# Single-residue edits in a nanobody designed against histidine triad nucleotide binding protein

The target is histidine triad nucleotide binding protein: MTMYTDQDPDCVFCRLVLDGKVETDPHMPAAWFEPLNPVVPGHMLFIPMWHVEHRTRATEAGLAIASRAAAVYARRQGVDYNLITSSGAAATQTIPHLHLHYVPRHADDGLALPWTGQQR

The starting nanobody, numbered sequentially along the chain: EVQLVESGGGLVQPGGSLRLSCAASGFFFQYSSMSWVRQAPGKGLEWVATINGSNSSIDYVDSVKGRFTISRDNAKKSLYLQMNSLRAEDTAVYYCAKNRGRRREFDYRGQGTLVTVSS

Predicted starting complex, target first:
């Protein structure tokens, strides 16, 4: 048994992994897939393969694994991008399974960030 | 490296049974959806059955329902296909495959094991 056996049958992301509806790398226990409603072409979600939530003992390991996979992917894509993870309702998190948004960026794409469009 | 090695094929009479095995290594087998696909002589690949990582979702092509059973042993990193009530049209090379993204897309496939159903 591996340290990556914790799955939640009620978690939609866990089901995607178990059903093979994700991209994977044999060297990293991470998976990625296109979100249901991508904000731009190439928007991807990166997740640990096992059920990890923010603000738990497992968060650091899960975030490290998802971030490493996203960084490898991003380097191969070769475009400007944001990596965003959100914890809690105020940050608009709706799925508890820890995930990183990979959002490719282009000049004038119209996507706002917390520090754009504000007077500071 | 990812490896999938099929075994258990052979010659069997119509109505007989065979059990195919697939030994997997080099990936996180317990998190992977796995399939059996087959290729009959002179034909393209046909999807046969799929089982998800937790053994909670299983599906079959209509022509084998009730006769074939897909199963897995995550501790042994092994995939199985129990084939009963075999027919001549089941004659094919059978491949173990790891699913990718969509249900009938695969990123890895073994070399196959030949099943011949003949009198």
């Amino acid at each position: 048994m591996t340290m990556y056996t914790d799955q939640d049958p009620d978690c939609v992301f866990c089901r995607l992994v178990l059903d093979g509806k994700v991209e994977t790398d044999p060297h990293m226990p991470a998976a990625w897939f296109e979100p249901l409603n991508p904000v731009v072409p190439g928007h991807m979600l990166f997740i640990p393969m096992w059920h990890v939530e923010h603000r738990t003992r497992a968060t650091e390991a899960g975030l490290a694994i998802a971030s490493r996979a996203a960084a490898v992917y991003a380097r191969r894509q070769g475009v400007d991008y944001n990596l965003i993870t959100s914890s809690g309702a105020a940050a608009t998190q709706t799925i508890p399974h820890l995930h990183l948004h990979y959002v490719p960026r282009h000049a004038d794409d119209g996507l706002a960030l917390p520090w754009t469009g504000q007077q500071r | 490296e990812v490896q999938l090695v099929e075994s258990g094929g052979g010659l069997v009479q119509p109505g007989g049974s065979l059990r195919l095995s697939c030994a997997a290594s080099g990936f996180f087998f317990q998190y992977s959806s796995m399939s059996w696909v087959r290729q009959a002589p002179g034909k393209g690949l046909e999807w046969v059955a799929t089982i998800n990582g937790s053994n909670s979702s299983i599906d079959y092509v209509d022509s084998v329902k009730g006769r074939f059973t897909i199963s897995r042993d995550n501790a042994k990193k092994s995939l199985y296909l129990q084939m009963n009530s075999l027919r001549a049209e089941d004659t094919a090379v059978y491949y173990c495959a790891k699913n990718r993204g969509r249900r009938r897309e695969f990123d890895y496939r073994g070399q196959g094991t030949l099943v011949t159903v003949s009198s």

All structures and binding outcomes here come from computed predictions of the interface, not from measurement.

## 1. Gly101Tyr

The first edit puts a large aromatic side chain on Gly101 in the nanobody's CDR3. The starting design, which serves as the baseline, cannot be placed reliably on the target, so the glycine's contacts are unknown. Predicted affinity decreases, and the edit is dropped. The variant's placement is also uncertain, leaving no contacts to explain the result.

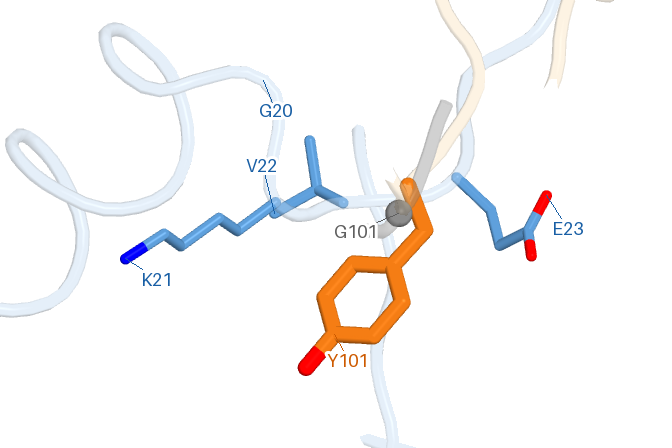
Gly101Tyr, with the old side chain in gray, the new one in orange and target residues Gly20, Lys21, Val22 and Glu23 in blue. These views use one predicted model apiece and draw its polar contacts as dashes; the text counts only contacts that most of the models share.

## 2. Gly101Leu

The same glycine, its partners still undefined, becomes an aliphatic leucine. This design underperforms the baseline in silico and has no dependable pose. Since tyrosine and leucine both fare worse, the loop may need glycine's small size or backbone freedom.

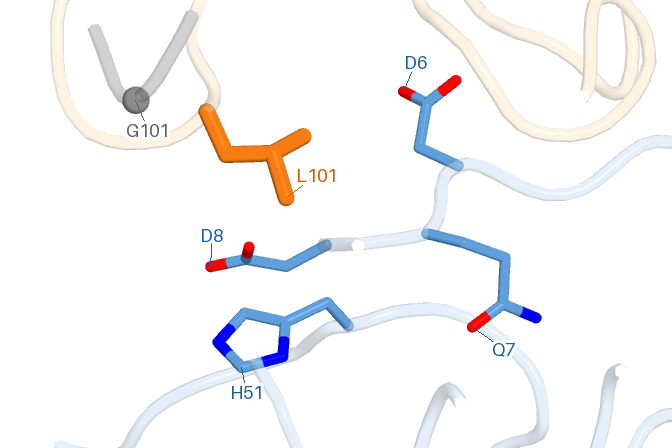
Gly101Leu, with the old binder laid onto the new pose near target residues Asp6, Gln7, Asp8 and His51.

## 3. Phe27Met

In CDR1, flexible methionine replaces Phe27, whose contacts cannot be assigned in the baseline. The result is a poorer predicted binder, so phenylalanine stays. The binding mode remains unresolved and offers no structural explanation.

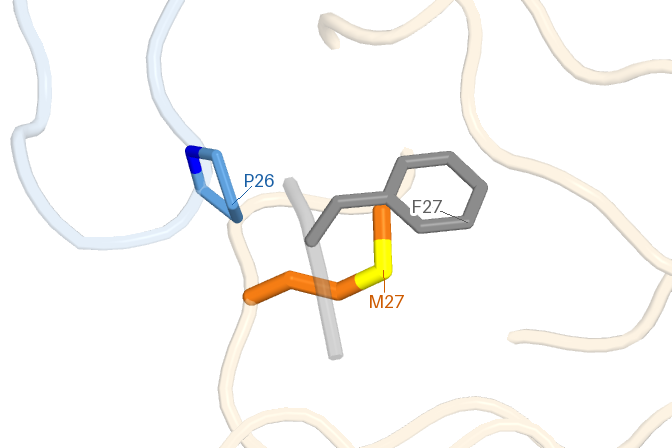
Phe27Met beside target Pro26.

## 4. Ser33Ala

This edit removes the hydroxyl from CDR1 Ser33, which likewise has no assignable contacts. Predicted affinity increases greatly, and the design becomes the baseline. The nanobody now adopts a credible pose, with Ala33 resting against target Asp19. A methyl group may fit this spot more easily than a hydroxyl that must shed water, although the lack of an earlier pose makes that inference tentative.

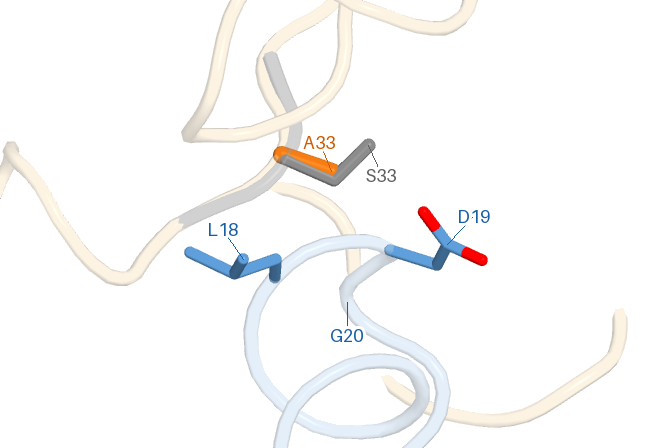
Ser33Ala with target residues Leu18, Asp19 and Gly20.

## 5. Gln30Val

On the Ala33 baseline, valine replaces CDR1 Gln30, which grazes target Tyr4 and Leu18. The design is a much poorer predicted binder and is set aside. Val30 retains only the faint contact with Leu18. So small a change hardly explains the loss; the β-branched side chain may instead disturb the shape of CDR1.

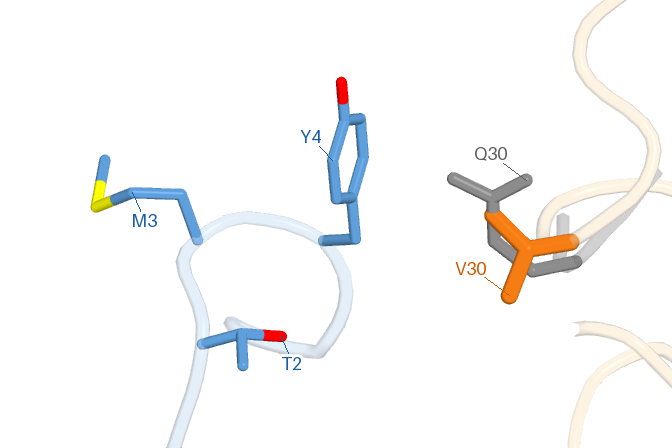
Gln30Val with target residues Thr2, Met3 and Tyr4.

## 6. Ser54Ala

Ser54 in CDR2, in light contact with target Leu18, becomes alanine. This design outperforms the baseline in silico, and Ser54Ala is carried forward alongside Ser33Ala. Ala54 meets Leu18 just as lightly, so no new contact accounts for the gain. A small nonpolar group is plausibly a better neighbor for leucine than a hydroxyl.

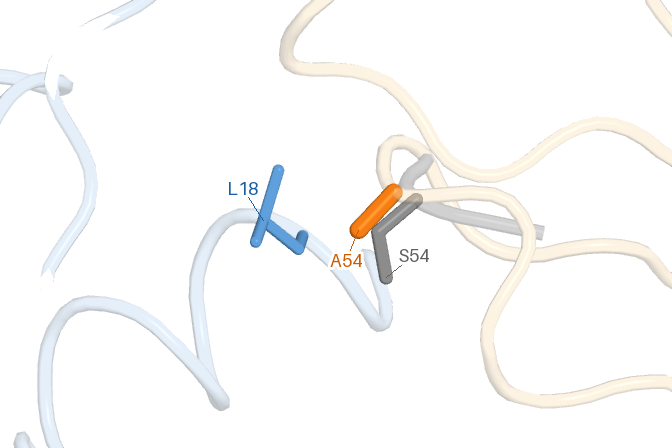
Ser54Ala next to target Leu18.

## 7. Arg100Leu

Leucine replaces CDR3 Arg100, which lies against target Glu23 and forms a salt bridge with it. Relative to the Ser33Ala/Ser54Ala baseline, predicted affinity decreases sharply. Leu100 only brushes target Gly20, and binder Gly101 loses its backbone hydrogen bond to target Val22. Binder Ala54 settles more closely against target Leu18, but this apparently cannot offset the lost charge pair and weakened backbone pairing.

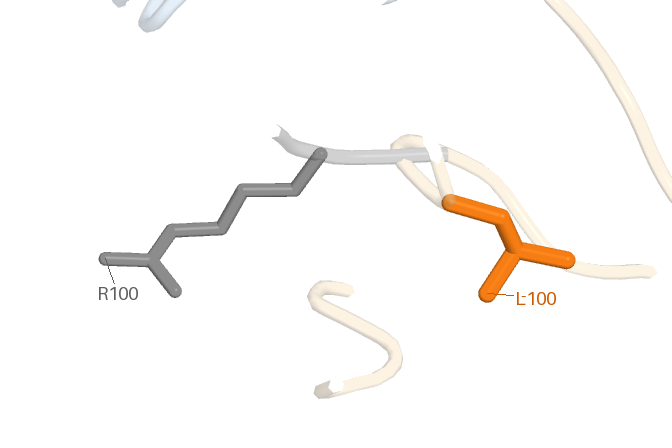
Arg100Leu, with the old binder laid onto the new pose and no target residue near enough to be drawn.

## 8. Ser57Arg

CDR2 Ser57, at the edge of contact with target Asp19, becomes a positively charged arginine. Predicted affinity is essentially unchanged, and the baseline keeps its serine. Arg57 forms a salt bridge with Asp19 but also approaches the positive charge of target Lys21. The attraction and repulsion may roughly cancel.

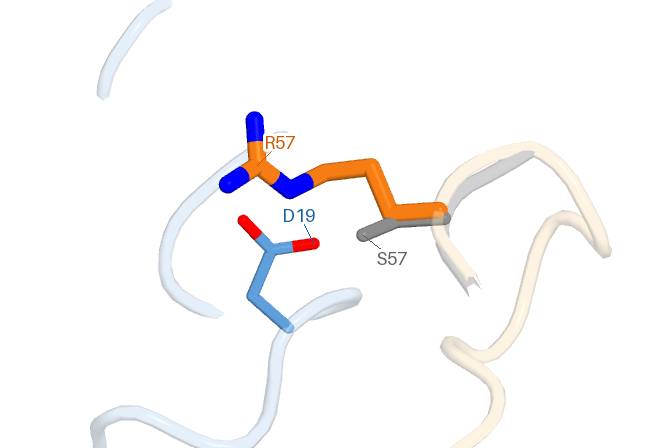
Ser57Arg beside target Asp19.

## 9. Ala54Phe

This edit adds a phenyl ring to CDR2 Ala54, which just reaches target Leu18. In silico, the design underperforms by a wide margin, so alanine remains. Phe54 does make fuller contact, pressing against target Gln7 and Leu18. Fitting the ring in may strain the surrounding interface, which would suggest that the position favors smallness as well as nonpolar character.

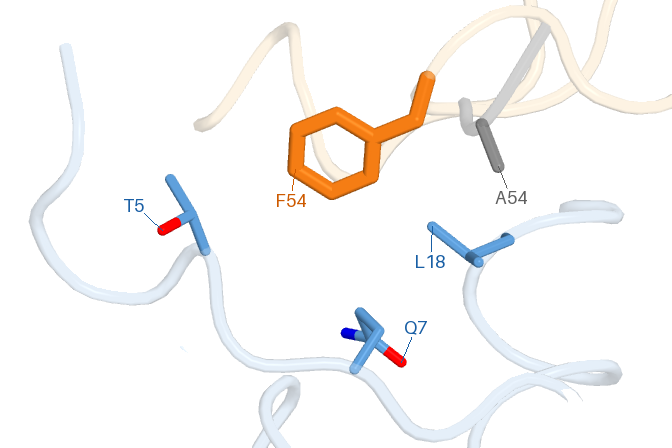
Ala54Phe with target residues Thr5, Gln7 and Leu18.

## 10. Arg102Trp

Tryptophan takes the place of CDR3 Arg102, which rests against target Lys21. A far poorer predicted binder results, and the edit is discarded. The variant has no reliable pose from which to read contacts. Arginine and lysine share a charge but can meet through their aliphatic segments, an arrangement that a rigid indole may be unable to reproduce.

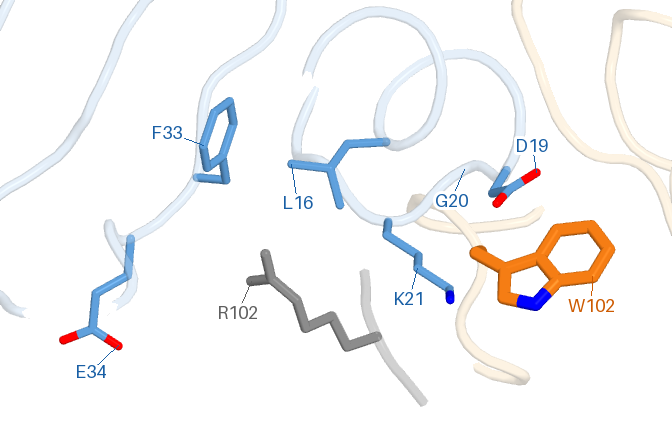
Arg102Trp laid onto the baseline pose, with target residues including Asp19, Lys21, Phe33 and Glu34.

## 11. Phe27Gly

In the current baseline, CDR1 Phe27 sits against target Pro26, and the change to glycine removes its whole side chain. Predicted affinity decreases steeply. Gly27 scarcely reaches the proline. Aromatic rings pair well with proline rings, so the loss probably reflects that missing surface, perhaps together with a looser loop.

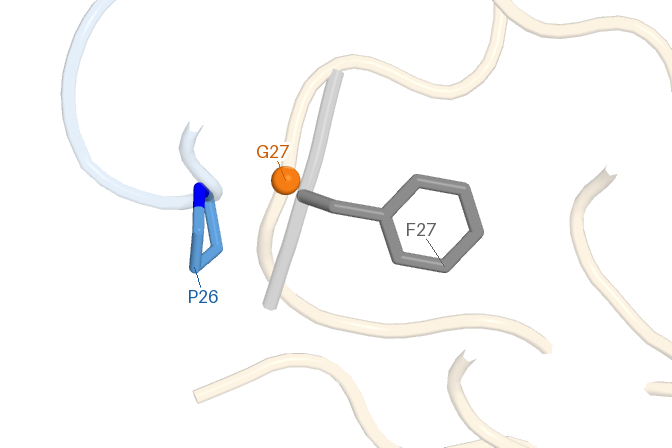
Phe27Gly next to target Pro26.

## 12. Lys98Ser

Lys98, near the base of CDR3, donates a hydrogen bond to target Thr24 and is here shortened to serine. The design strongly underperforms the baseline in silico. Ser98 makes no persistent contact with the target. In addition, binder Arg100 no longer packs against target Glu23, and binder Gly101 loses its backbone hydrogen bond to target Gly20. The long lysine thus seems both to reach the target and to help position CDR3.

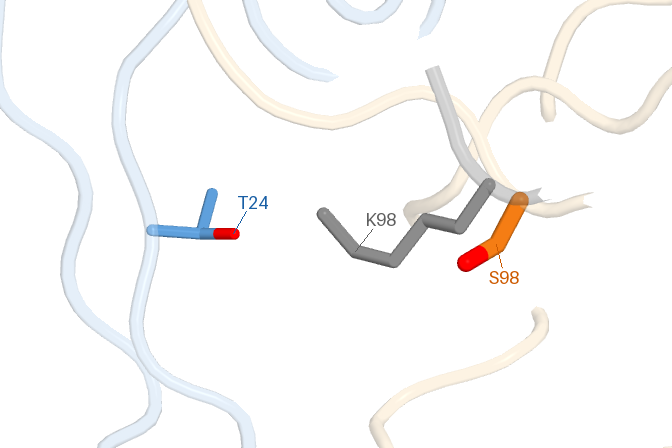
Lys98Ser with target Thr24.

## 13. Ser32Asn

The larger amide of asparagine replaces CDR1 Ser32, a marginal neighbor of target Leu18. This variant is a much poorer predicted binder than the baseline. Asn32 skims target Leu18 and Thr24, while binder Phe28 loses its packing against target His27. The extra bulk may shift CDR1, trading a substantial contact for a slight one.

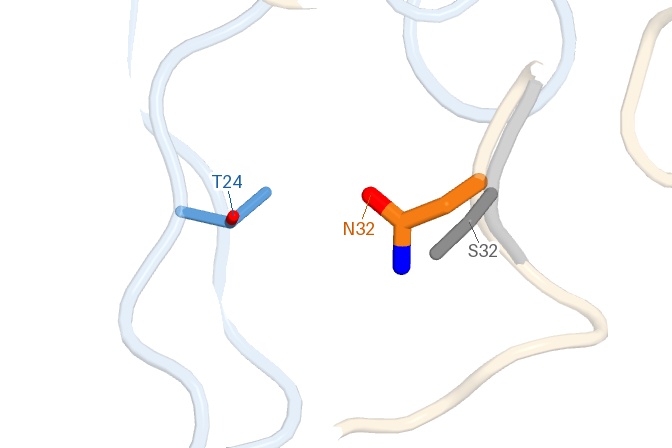
Ser32Asn near target Thr24.

## 14. Tyr31Ile

Isoleucine replaces CDR1 Tyr31, which nestles among target Tyr4, Thr5, Gln7, Met49 and Trp50 and hydrogen-bonds to the backbone of Tyr4 and Thr5. There is a large decrease in predicted affinity. The nanobody can no longer be positioned with confidence. Isoleucine is hydrophobic but has neither the flat ring nor the hydroxyl, and so probably cannot anchor the loop at this site.

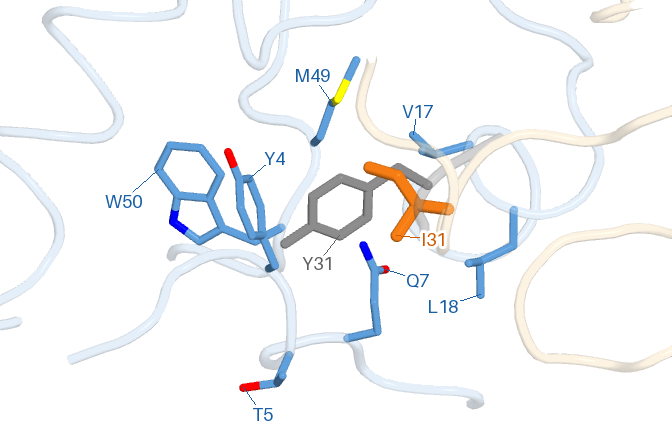
Tyr31Ile among target residues including Tyr4, Thr5, Gln7, Met49 and Trp50.

## 15. Gly101Phe

CDR3 Gly101, whose backbone hydrogen-bonds to that of target Gly20 and Val22 in the baseline, becomes phenylalanine. The design underperforms heavily in silico. Phe101 lies against target Lys21 and Val22, but the backbone bonds are gone, and binder Arg100 loses its packing and salt bridge with target Glu23. Together with the tyrosine and leucine variants, this suggests that a bulky side chain here keeps the backbones from pairing.

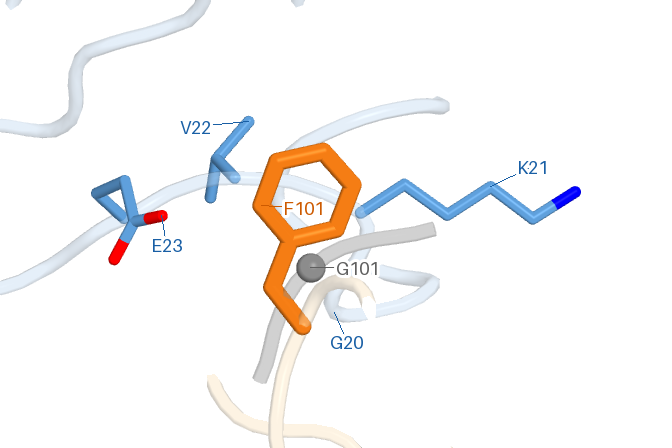
Gly101Phe with target residues Gly20, Lys21, Val22 and Glu23.

## 16. Asn52His

In CDR2, histidine replaces Asn52, which both packs against and hydrogen-bonds to target Asp19. Predicted affinity decreases substantially. His52 nevertheless keeps both kinds of interaction, and binder Glu1 gains contact with target His27. The contacts do not explain this result, though the larger ring may fit less comfortably than the amide.

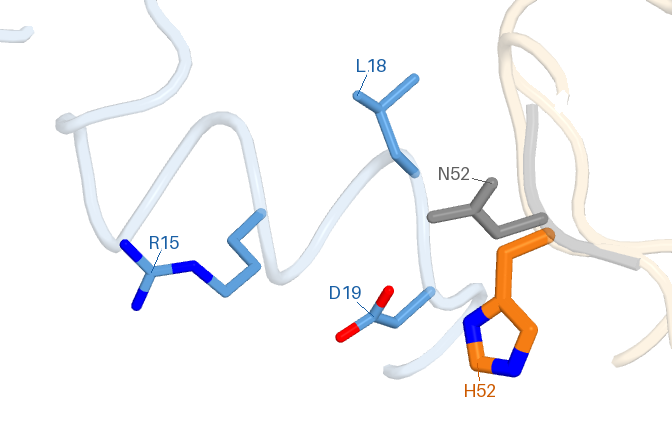
Asn52His with target residues Arg15, Leu18 and Asp19.

## 17. Phe28Asp

CDR1 Phe28, which covers target His27, Met28, Pro29 and Met49, is changed to aspartate. The design is a far poorer predicted binder, and the baseline stands. No trustworthy pose is obtained. A short, charged side chain is probably ill suited to this largely nonpolar patch, where it would be costly to bury.

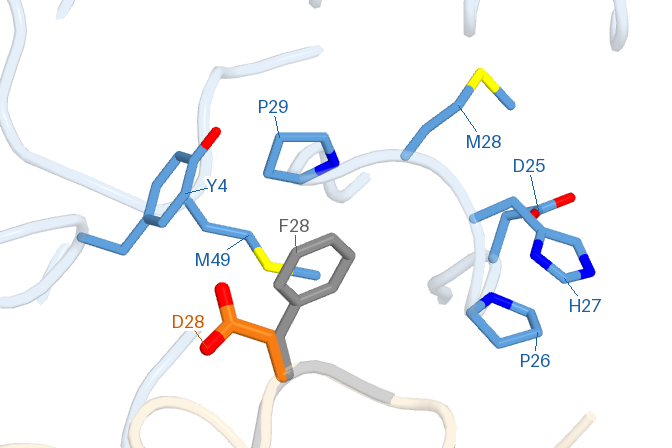
Phe28Asp laid onto the baseline pose, with target residues including His27, Met28, Pro29 and Met49.

## 18. Phe27Gln

Polar glutamine replaces Phe27, the CDR1 ring that leans on target Pro26. Compared with the baseline, the design greatly underperforms in silico. Its placement is too uncertain to assign contacts. Methionine, glycine and glutamine all fall short of phenylalanine here, which is consistent with a preference for an aromatic face against the proline.

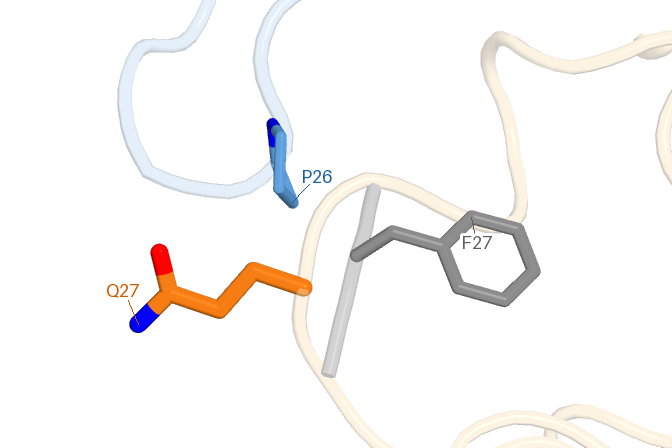
Phe27Gln laid onto the baseline pose beside target Pro26.

## The resulting design

The best design in the series is Ser33Ala/Ser54Ala, a far better predicted binder than the starting nanobody, with an interface modelled at moderate confidence.

Its sequence is: EVQLVESGGGLVQPGGSLRLSCAASGFFFQYSAMSWVRQAPGKGLEWVATINGANSSIDYVDSVKGRFTISRDNAKKSLYLQMNSLRAEDTAVYYCAKNRGRRREFDYRGQGTLVTVSS

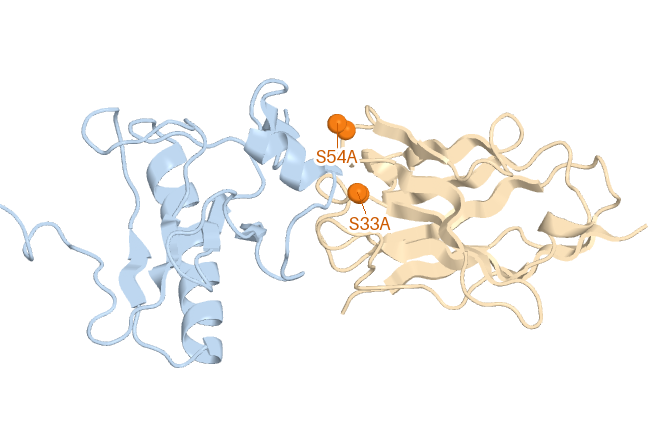
The whole complex, with the target in pale blue, the binder in pale orange and the Ser33Ala/Ser54Ala side chains as orange spheres.

## What the target wants from a binder

In CDR1, the predictions favor aromatic side chains: Phe27 against target Pro26, Phe28 over target His27, Met28, Pro29 and Met49, and Tyr31 between the target's N-terminal segment and its Met49 and Trp50. Tyr31 also supplies hydrogen bonding to the target backbone. Every nonaromatic replacement tried at these positions lowers predicted affinity.

In CDR3, they favor long, basic side chains around a glycine. Lys98 hydrogen-bonds to target Thr24, Arg100 pairs with target Glu23, and Arg102 lies against target Lys21, while Gly101 bonds to the backbone of target Gly20 and Val22.

Around target Leu18 and Asp19, they favor compact residues: alanine over serine at binder positions 33 and 54, and asparagine over histidine at 52. Binder Gly53 bonds to the backbone of target Leu18, and framework Val2 contacts target Pro26, although no edit tests either.

The predictions argue against added bulk at binder positions 32, 52, 54 and 101, and against valine at 30, even where the original residue hardly meets the target. Arginine at 57 brings no predicted benefit despite its salt bridge. Overall, they favor keeping the aromatic and polar anchors intact and placing small, nonpolar side chains beside target Leu18 and Asp19.